Side-chain substitutions in a minibinder against a bacterial peroxiredoxin

The surface that the binder covered on its target, a bacterial thioredoxin-dependent peroxiredoxin, consisted mostly of loops, with nonpolar side chains lying among polar and basic ones. All structures and effects on binding described here were computed, and none was tested by experiment.

Target sequence: MNLRPVLALAAFLTMSLFSSAEPLAVGATAPALSAVTETGATLALADVYAKQPFTLVYFYPKADTPGCTAQGCSLRDSFEDLSAKGVAVIGVSTDKPAAQKAFKEKYNLPFTLIADHDKKVVEAFGVPTTMGFAKRQAFLIKGGKIVWADYSASTREQAADVLKVIAAQ

Starting binder, 86 residues: DYEELKKEIEELKKQIEKFYEEIKKVLEPDKDKDIQELTDVMFELQDLGVKKTENPREIFEKLKKRAKNLAKKIEKKMEKKLKEKQ

Predicted complex (target, then binder):
């Protein structure tokens, strides 16, 4: 039995775990993985990308905190305008499904929240974490590619930022 | 003055990160409200460092005071927990 393939695979997986994540740049292919939603259901991100001209995937540190609430409510309050312009919205944090569901219900957020406790979506987008919490970043996807990224996303101004970007597309 | 504030924000964030790693060795962060509030201070510091805000020095000083007060409470809990293990 040849040990080299096993060692190379282990080294590759170890490098992936220890590599500093770099957030995906404009022009990169949007990650097409399956994710766990606030209900515990599985959602294929590629299916979301295919259904609407644009998908906003936004990241926040923790459900039901002031900055994360302001960001979610900003998008909620403009959701009809975003939807009319063909923008699907997905929120992502490292919270478990129950916390994401409670957050969504408390503030009447009309879009899916990903409960990325295992950090698969965070890592796929290259979103940095601090103390196990995702940095506030936002990505706009069109045709399966990232067409806009904000590595220091707004809170209460998030929807205005996205609408401005959409108007320029 | 803005560049100095950015340096102070980053230094405080690093201090909170280091303290959080020590907390995890002794306490359970998910089960403690003061530790959860300390993570909220970190999130507010992150947002302060990257977005335009009115009076960012004043906001920073309030966050720093909150962090100091939380650190005192959490350190007492850590000391008590370590004595219980003796």

The binder's second helix supplied most of the initial contacts, reaching target residues P61, K62, T130, M131, F133 and R136. Each mutant was made from the best design so far, called the reference, and compared with it.

The Q36S mutant was predicted to perform on a par with the starting design, which remained the reference. Glutamine and serine at this second-helix position both hydrogen-bonded to target K62, so the shorter polar side chain apparently served equally well.

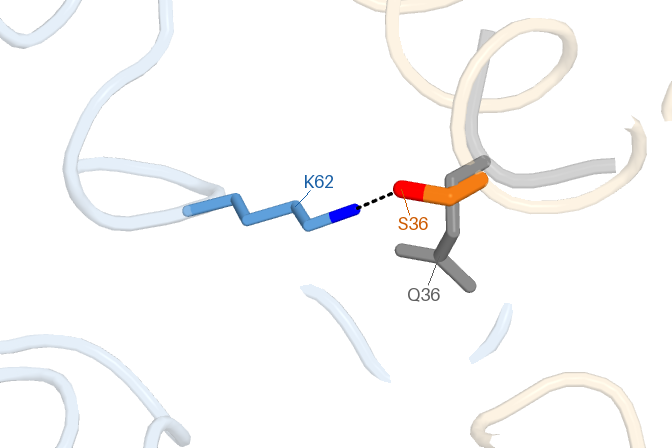
Binder substitution Q36S beside target K62, with the old side chain gray, the new one orange and target residues blue. Here and below, any dashes link polar atoms that lie close in one sampled model; a bond that most other predictions lack is treated as absent in the text.

The affinity of K51D was estimated to be far higher than that of the reference. The lysine, in a binder loop, had only grazed target T155, whereas aspartate packed against it and hydrogen-bonded to both its side chain and its backbone. The binder shifted, bringing its D47 against T155 and giving its K52 a backbone hydrogen bond with target R156. A carboxylate can accept hydrogen bonds that a lysine side chain cannot, which probably suited this target loop. K51D was carried forward.

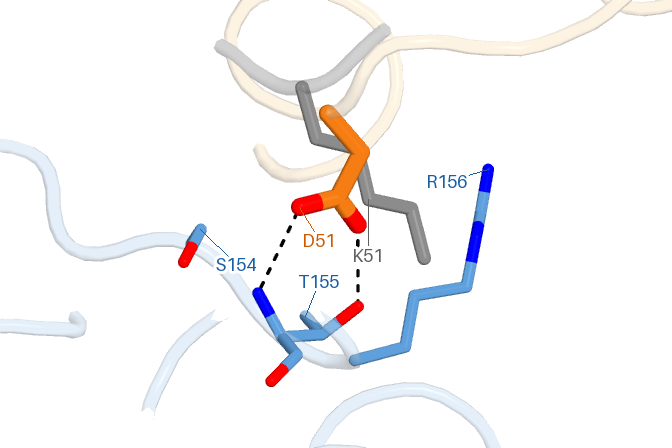
K51D near target S154, T155 and R156, with the old binder laid onto the new pose.

Y20M, in the first helix, was expected to bind less tightly and was not kept. Methionine lay against target M131 as tyrosine had, but the pose changed, and binder K24 and P29 gained contact with M131 while binder T39 and M42 lost it. The aromatic ring may have helped seat the second helix.

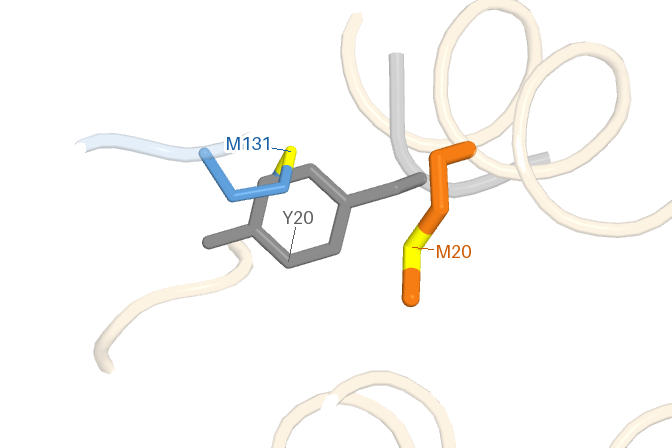
Y20M beside target M131.

For Q46R, the computed outcome was strongly negative, and the reference stood. The second-helix glutamine had made only light contact with target P61 and T130. The mutant could not be placed reliably on the target, so crowding or repulsion from nearby basic residues remained a conjecture.

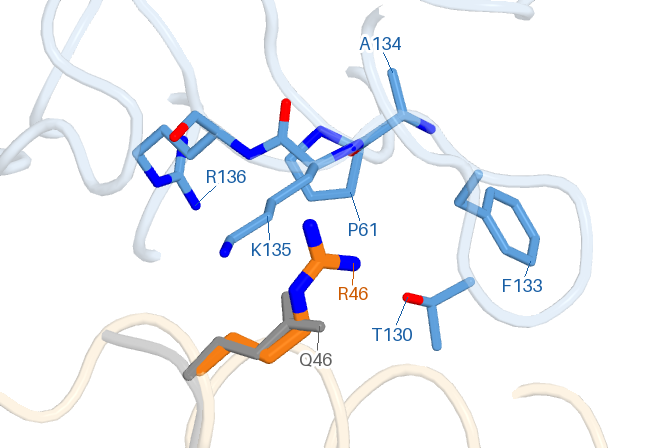
Q46R laid onto the earlier design's pose, near target P61, T130, K135 and R136.

T39E brought a predicted gain in binding. Threonine in the second helix had rested against target M131 and F133, and glutamate preserved those contacts while adding a salt bridge to target K62. In the adjusted pose, binder F43 reached target T65 and binder D47 left target T155. Glutamate plausibly did two jobs, packing with its methylene groups and pairing with its charged tip. T39E joined K51D in the reference.

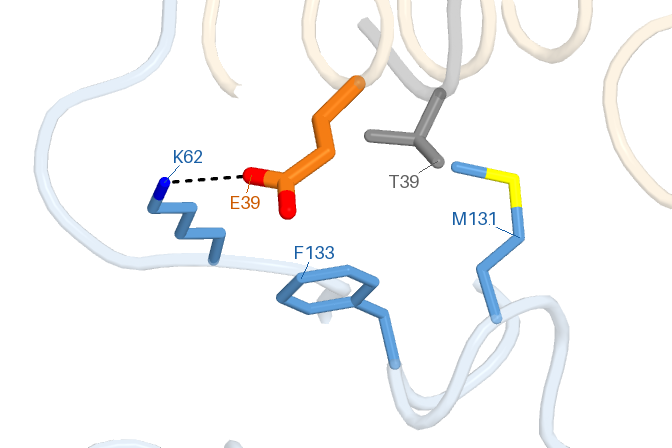
T39E with target K62, M131 and F133.

With E79M, the modeled binder ended up binding about as well as before, and the reference was unchanged. The third-helix glutamate had brushed target L3, and methionine found no lasting contact, although the pose moved.

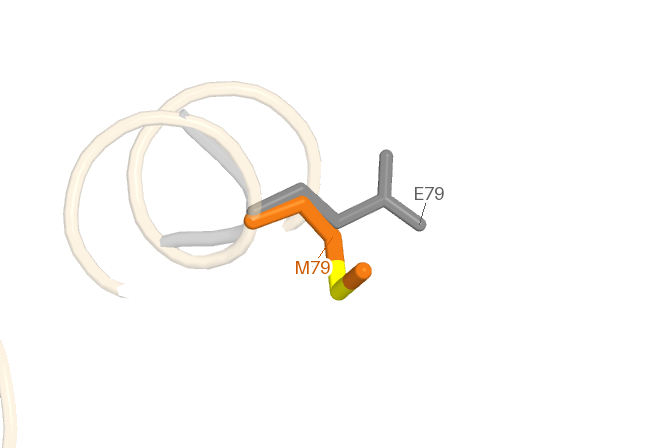
E79M with the old binder laid onto the new pose and no target residue close enough to draw.

The D51L mutant was predicted to perform far worse than the reference, so aspartate stayed. Leucine still lay against target T155, but both hydrogen bonds disappeared and the binder shifted. This suggested that the value of aspartate came from its polar bonds, which nonpolar contact could not replace.

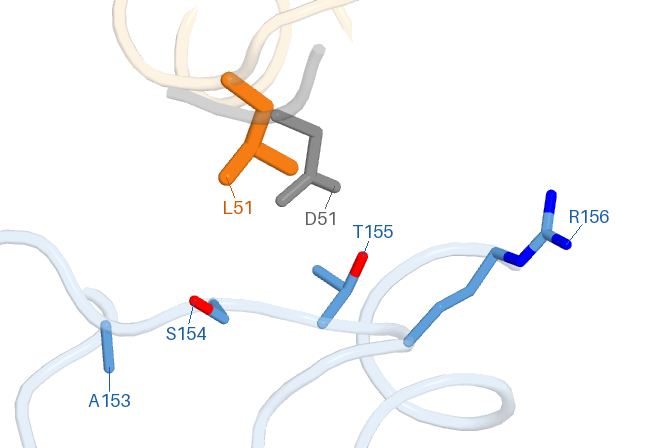
D51L alongside target A153, S154, T155 and R156.

The estimated affinity of K14R was close to that of the reference, which was retained. Neither lysine nor arginine at this first-helix position held a steady contact with the target, and the charge was conserved.

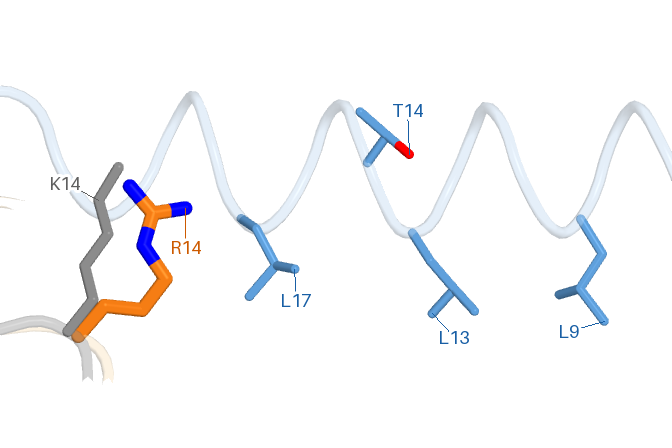
K14R with target L9, L13, T14 and L17.

Q46V was expected to bind much less tightly and was discarded. Glutamine had skimmed target P61 and T130, and valine skimmed target T130 and K135. The larger changes lay elsewhere: as the pose shifted, binder E17 gained contact with target M131, but binder V50 left target S152 and binder D51 lost both hydrogen bonds to target T155. Since arginine had also fared badly, glutamine seemed to fit this spot in a way that its sparse contacts did not reveal.

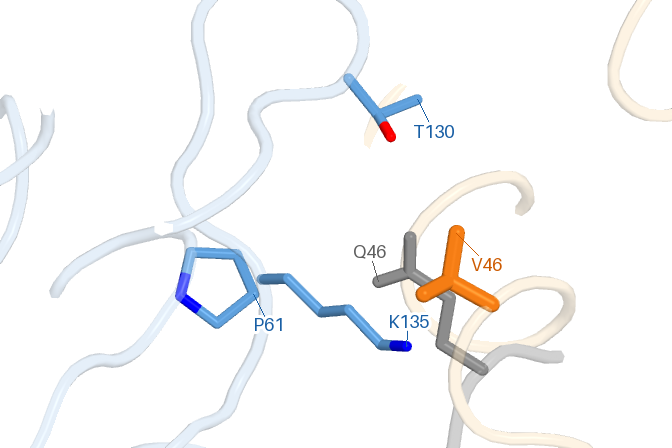
Q46V near target P61, T130 and K135.

The computed effect of E79W was neutral, and it was not adopted. Tryptophan, like methionine, gave up the faint contact with target L3 and formed no stable replacement, suggesting that this third-helix position lay outside the working interface.

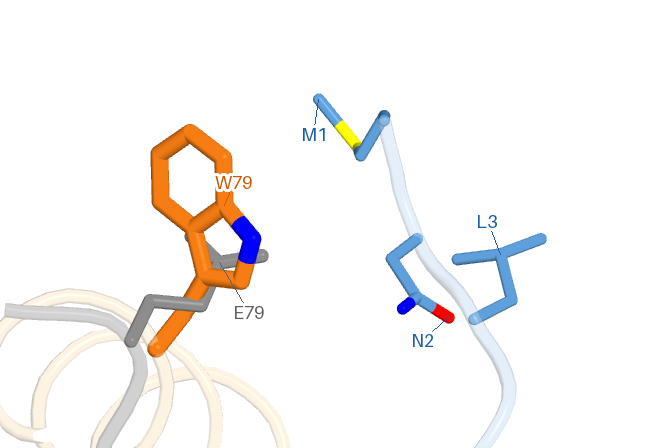
E79W with target M1, N2 and L3.

V50N made little difference to predicted binding, and valine was retained. This binder loop residue had packed against target S152, whereas asparagine only grazed S152 and A153. The pose moved, and binder D51 lost its packing and backbone hydrogen bond with target T155 but kept the bond to the side chain. That surviving bond may help explain why V50N was tolerated when D51L and Q46V were not.

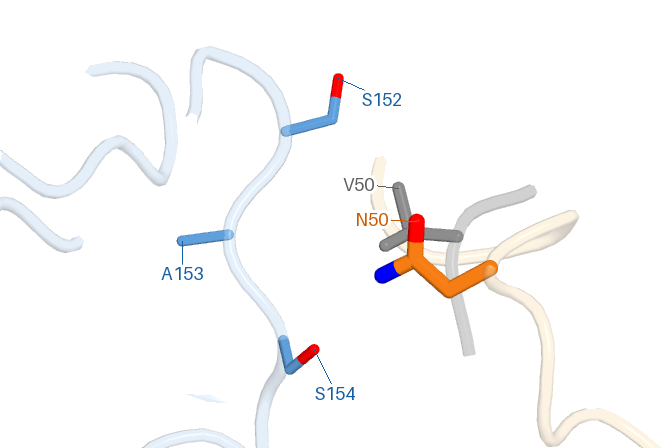
V50N beside target S152, A153 and S154.

As for E39I, the binder ended up binding far worse in the model, and glutamate stayed. Isoleucine maintained the packing against target M131 and F133 but could not form the salt bridge to target K62. The binder shifted and its F43 lost target T65, while a hydrogen bond from its Q36 to K62 evidently did not compensate. Threonine and isoleucine, both uncharged and beta-branched, had now each ranked below glutamate, pointing to the importance of its charge and reach.

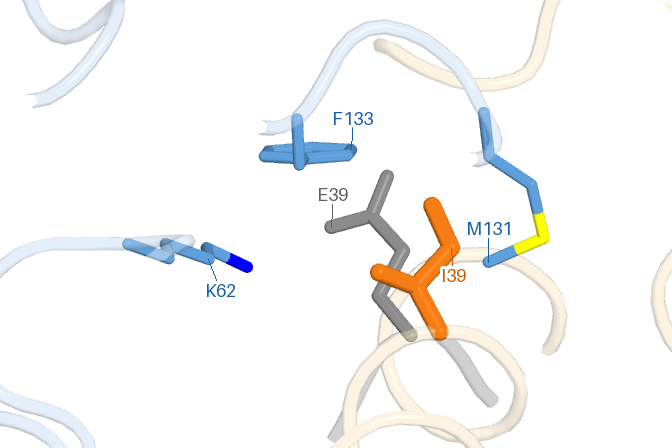
E39I with target K62, M131 and F133.

The Q15E mutant was predicted to perform much like the reference and did not replace it. The first-helix glutamine had made glancing contact with target L7. In the shifted pose, glutamate had no steady target partner for its charge.

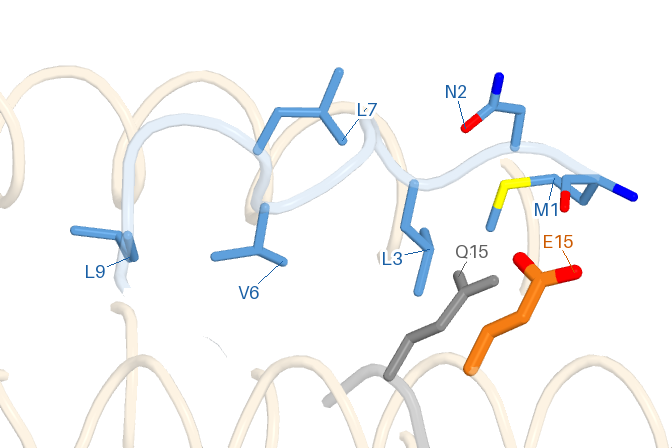
Q15E near target L3, V6, L7 and L9.

The affinity of E17R was estimated to be lower, and the reference stood. Both side chains packed against target T130 from the first helix, so the contacts did not explain the loss. The charge reversal may have been unfavorable near a surface bearing several basic residues.

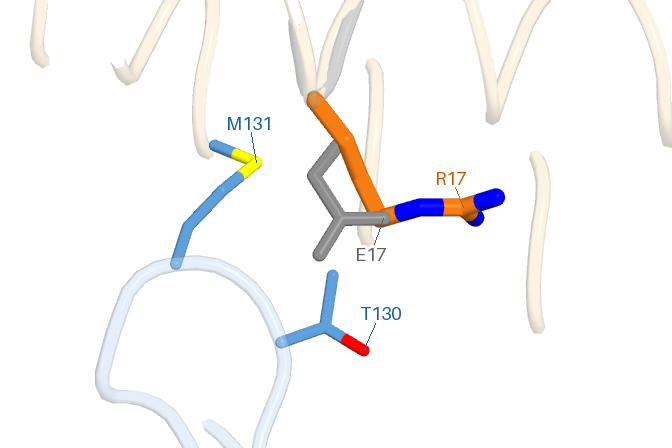
E17R beside target T130 and M131.

Q15M was expected to bind about as well as the reference and was not kept. Methionine lost the marginal contact with target L7, while binder E17 gained one with target M131. With neither a charged nor a nonpolar replacement making a difference, binder position 15 appeared to contribute little.

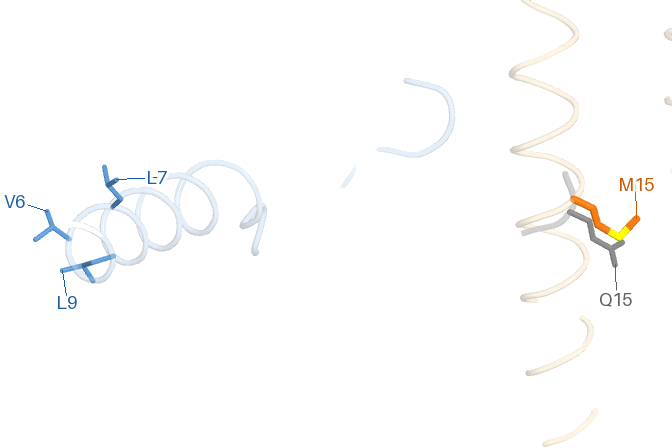
Q15M with target V6, L7 and L9.

For D40V, the computed outcome was positive. Aspartate in the second helix had scarcely reached target T65, whereas valine packed against both T65 and P66. The accompanying shift also brought binder E17 against target M131. A small nonpolar side chain probably matched the threonine methyl group and proline ring better than a carboxylate, which is costly to remove from water. D40V entered the reference.

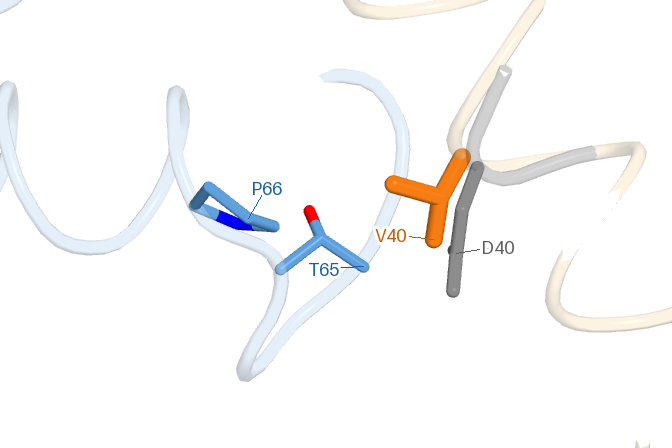
D40V beside target T65 and P66.

Y20I brought a large predicted loss of binding and was rejected. Isoleucine still touched target M131, but the binder moved, its E17 losing M131 as its D47 gained target T155. Both nonaromatic replacements had fallen short of tyrosine, which suggested that hydrophobicity alone was insufficient and that the ring's shape or its hydroxyl mattered.

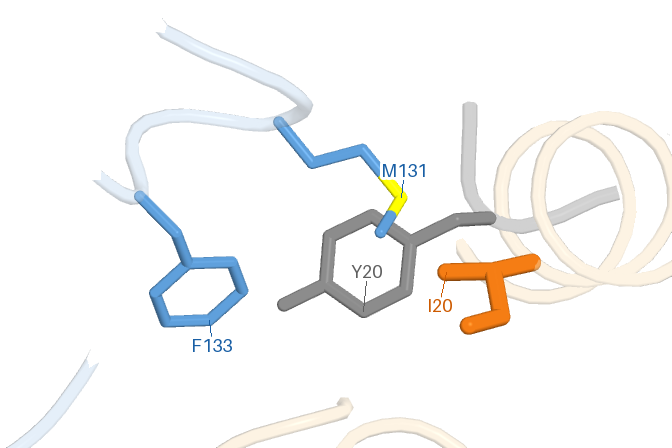
Y20I with target M131 and F133.

The best design overall was T39E/D40V/K51D. It had a confidently modeled interface and was predicted to bind far better than the starting design.

Final sequence: DYEELKKEIEELKKQIEKFYEEIKKVLEPDKDKDIQELEVVMFELQDLGVDKTENPREIFEKLKKRAKNLAKKIEKKMEKKLKEKQ

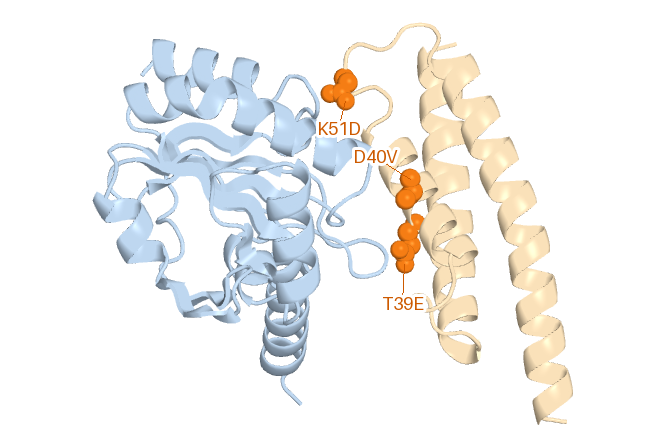
The whole final complex, with the target pale blue, the binder pale orange and the side chains that differ from the start shown as orange spheres.

The predictions favored a binder with a nonpolar center and well-placed acidic groups around it. At the center, binder Y20 met target M131, binder M42 met target T130 and M131, and binder F43 met target P61, K62, T65 and F133, while a small nonpolar residue at binder position 40 covered target T65 and P66. The preferred acids were glutamate at binder position 39, paired with target K62, and aspartate at 51, hydrogen-bonded to target T155. Binder D47 also paired with target R136, although, like M42 and F43, it was never varied.

The predictions further favored keeping the binder's E17, Y20 and Q46. They argued against arginine at 17 or 46, valine at 46, nonaromatic replacements at 20, and nonpolar residues in place of the acids at 39 and 51. The substitutions tried at binder positions 14, 15, 36, 50 and 79 left predicted binding about the same.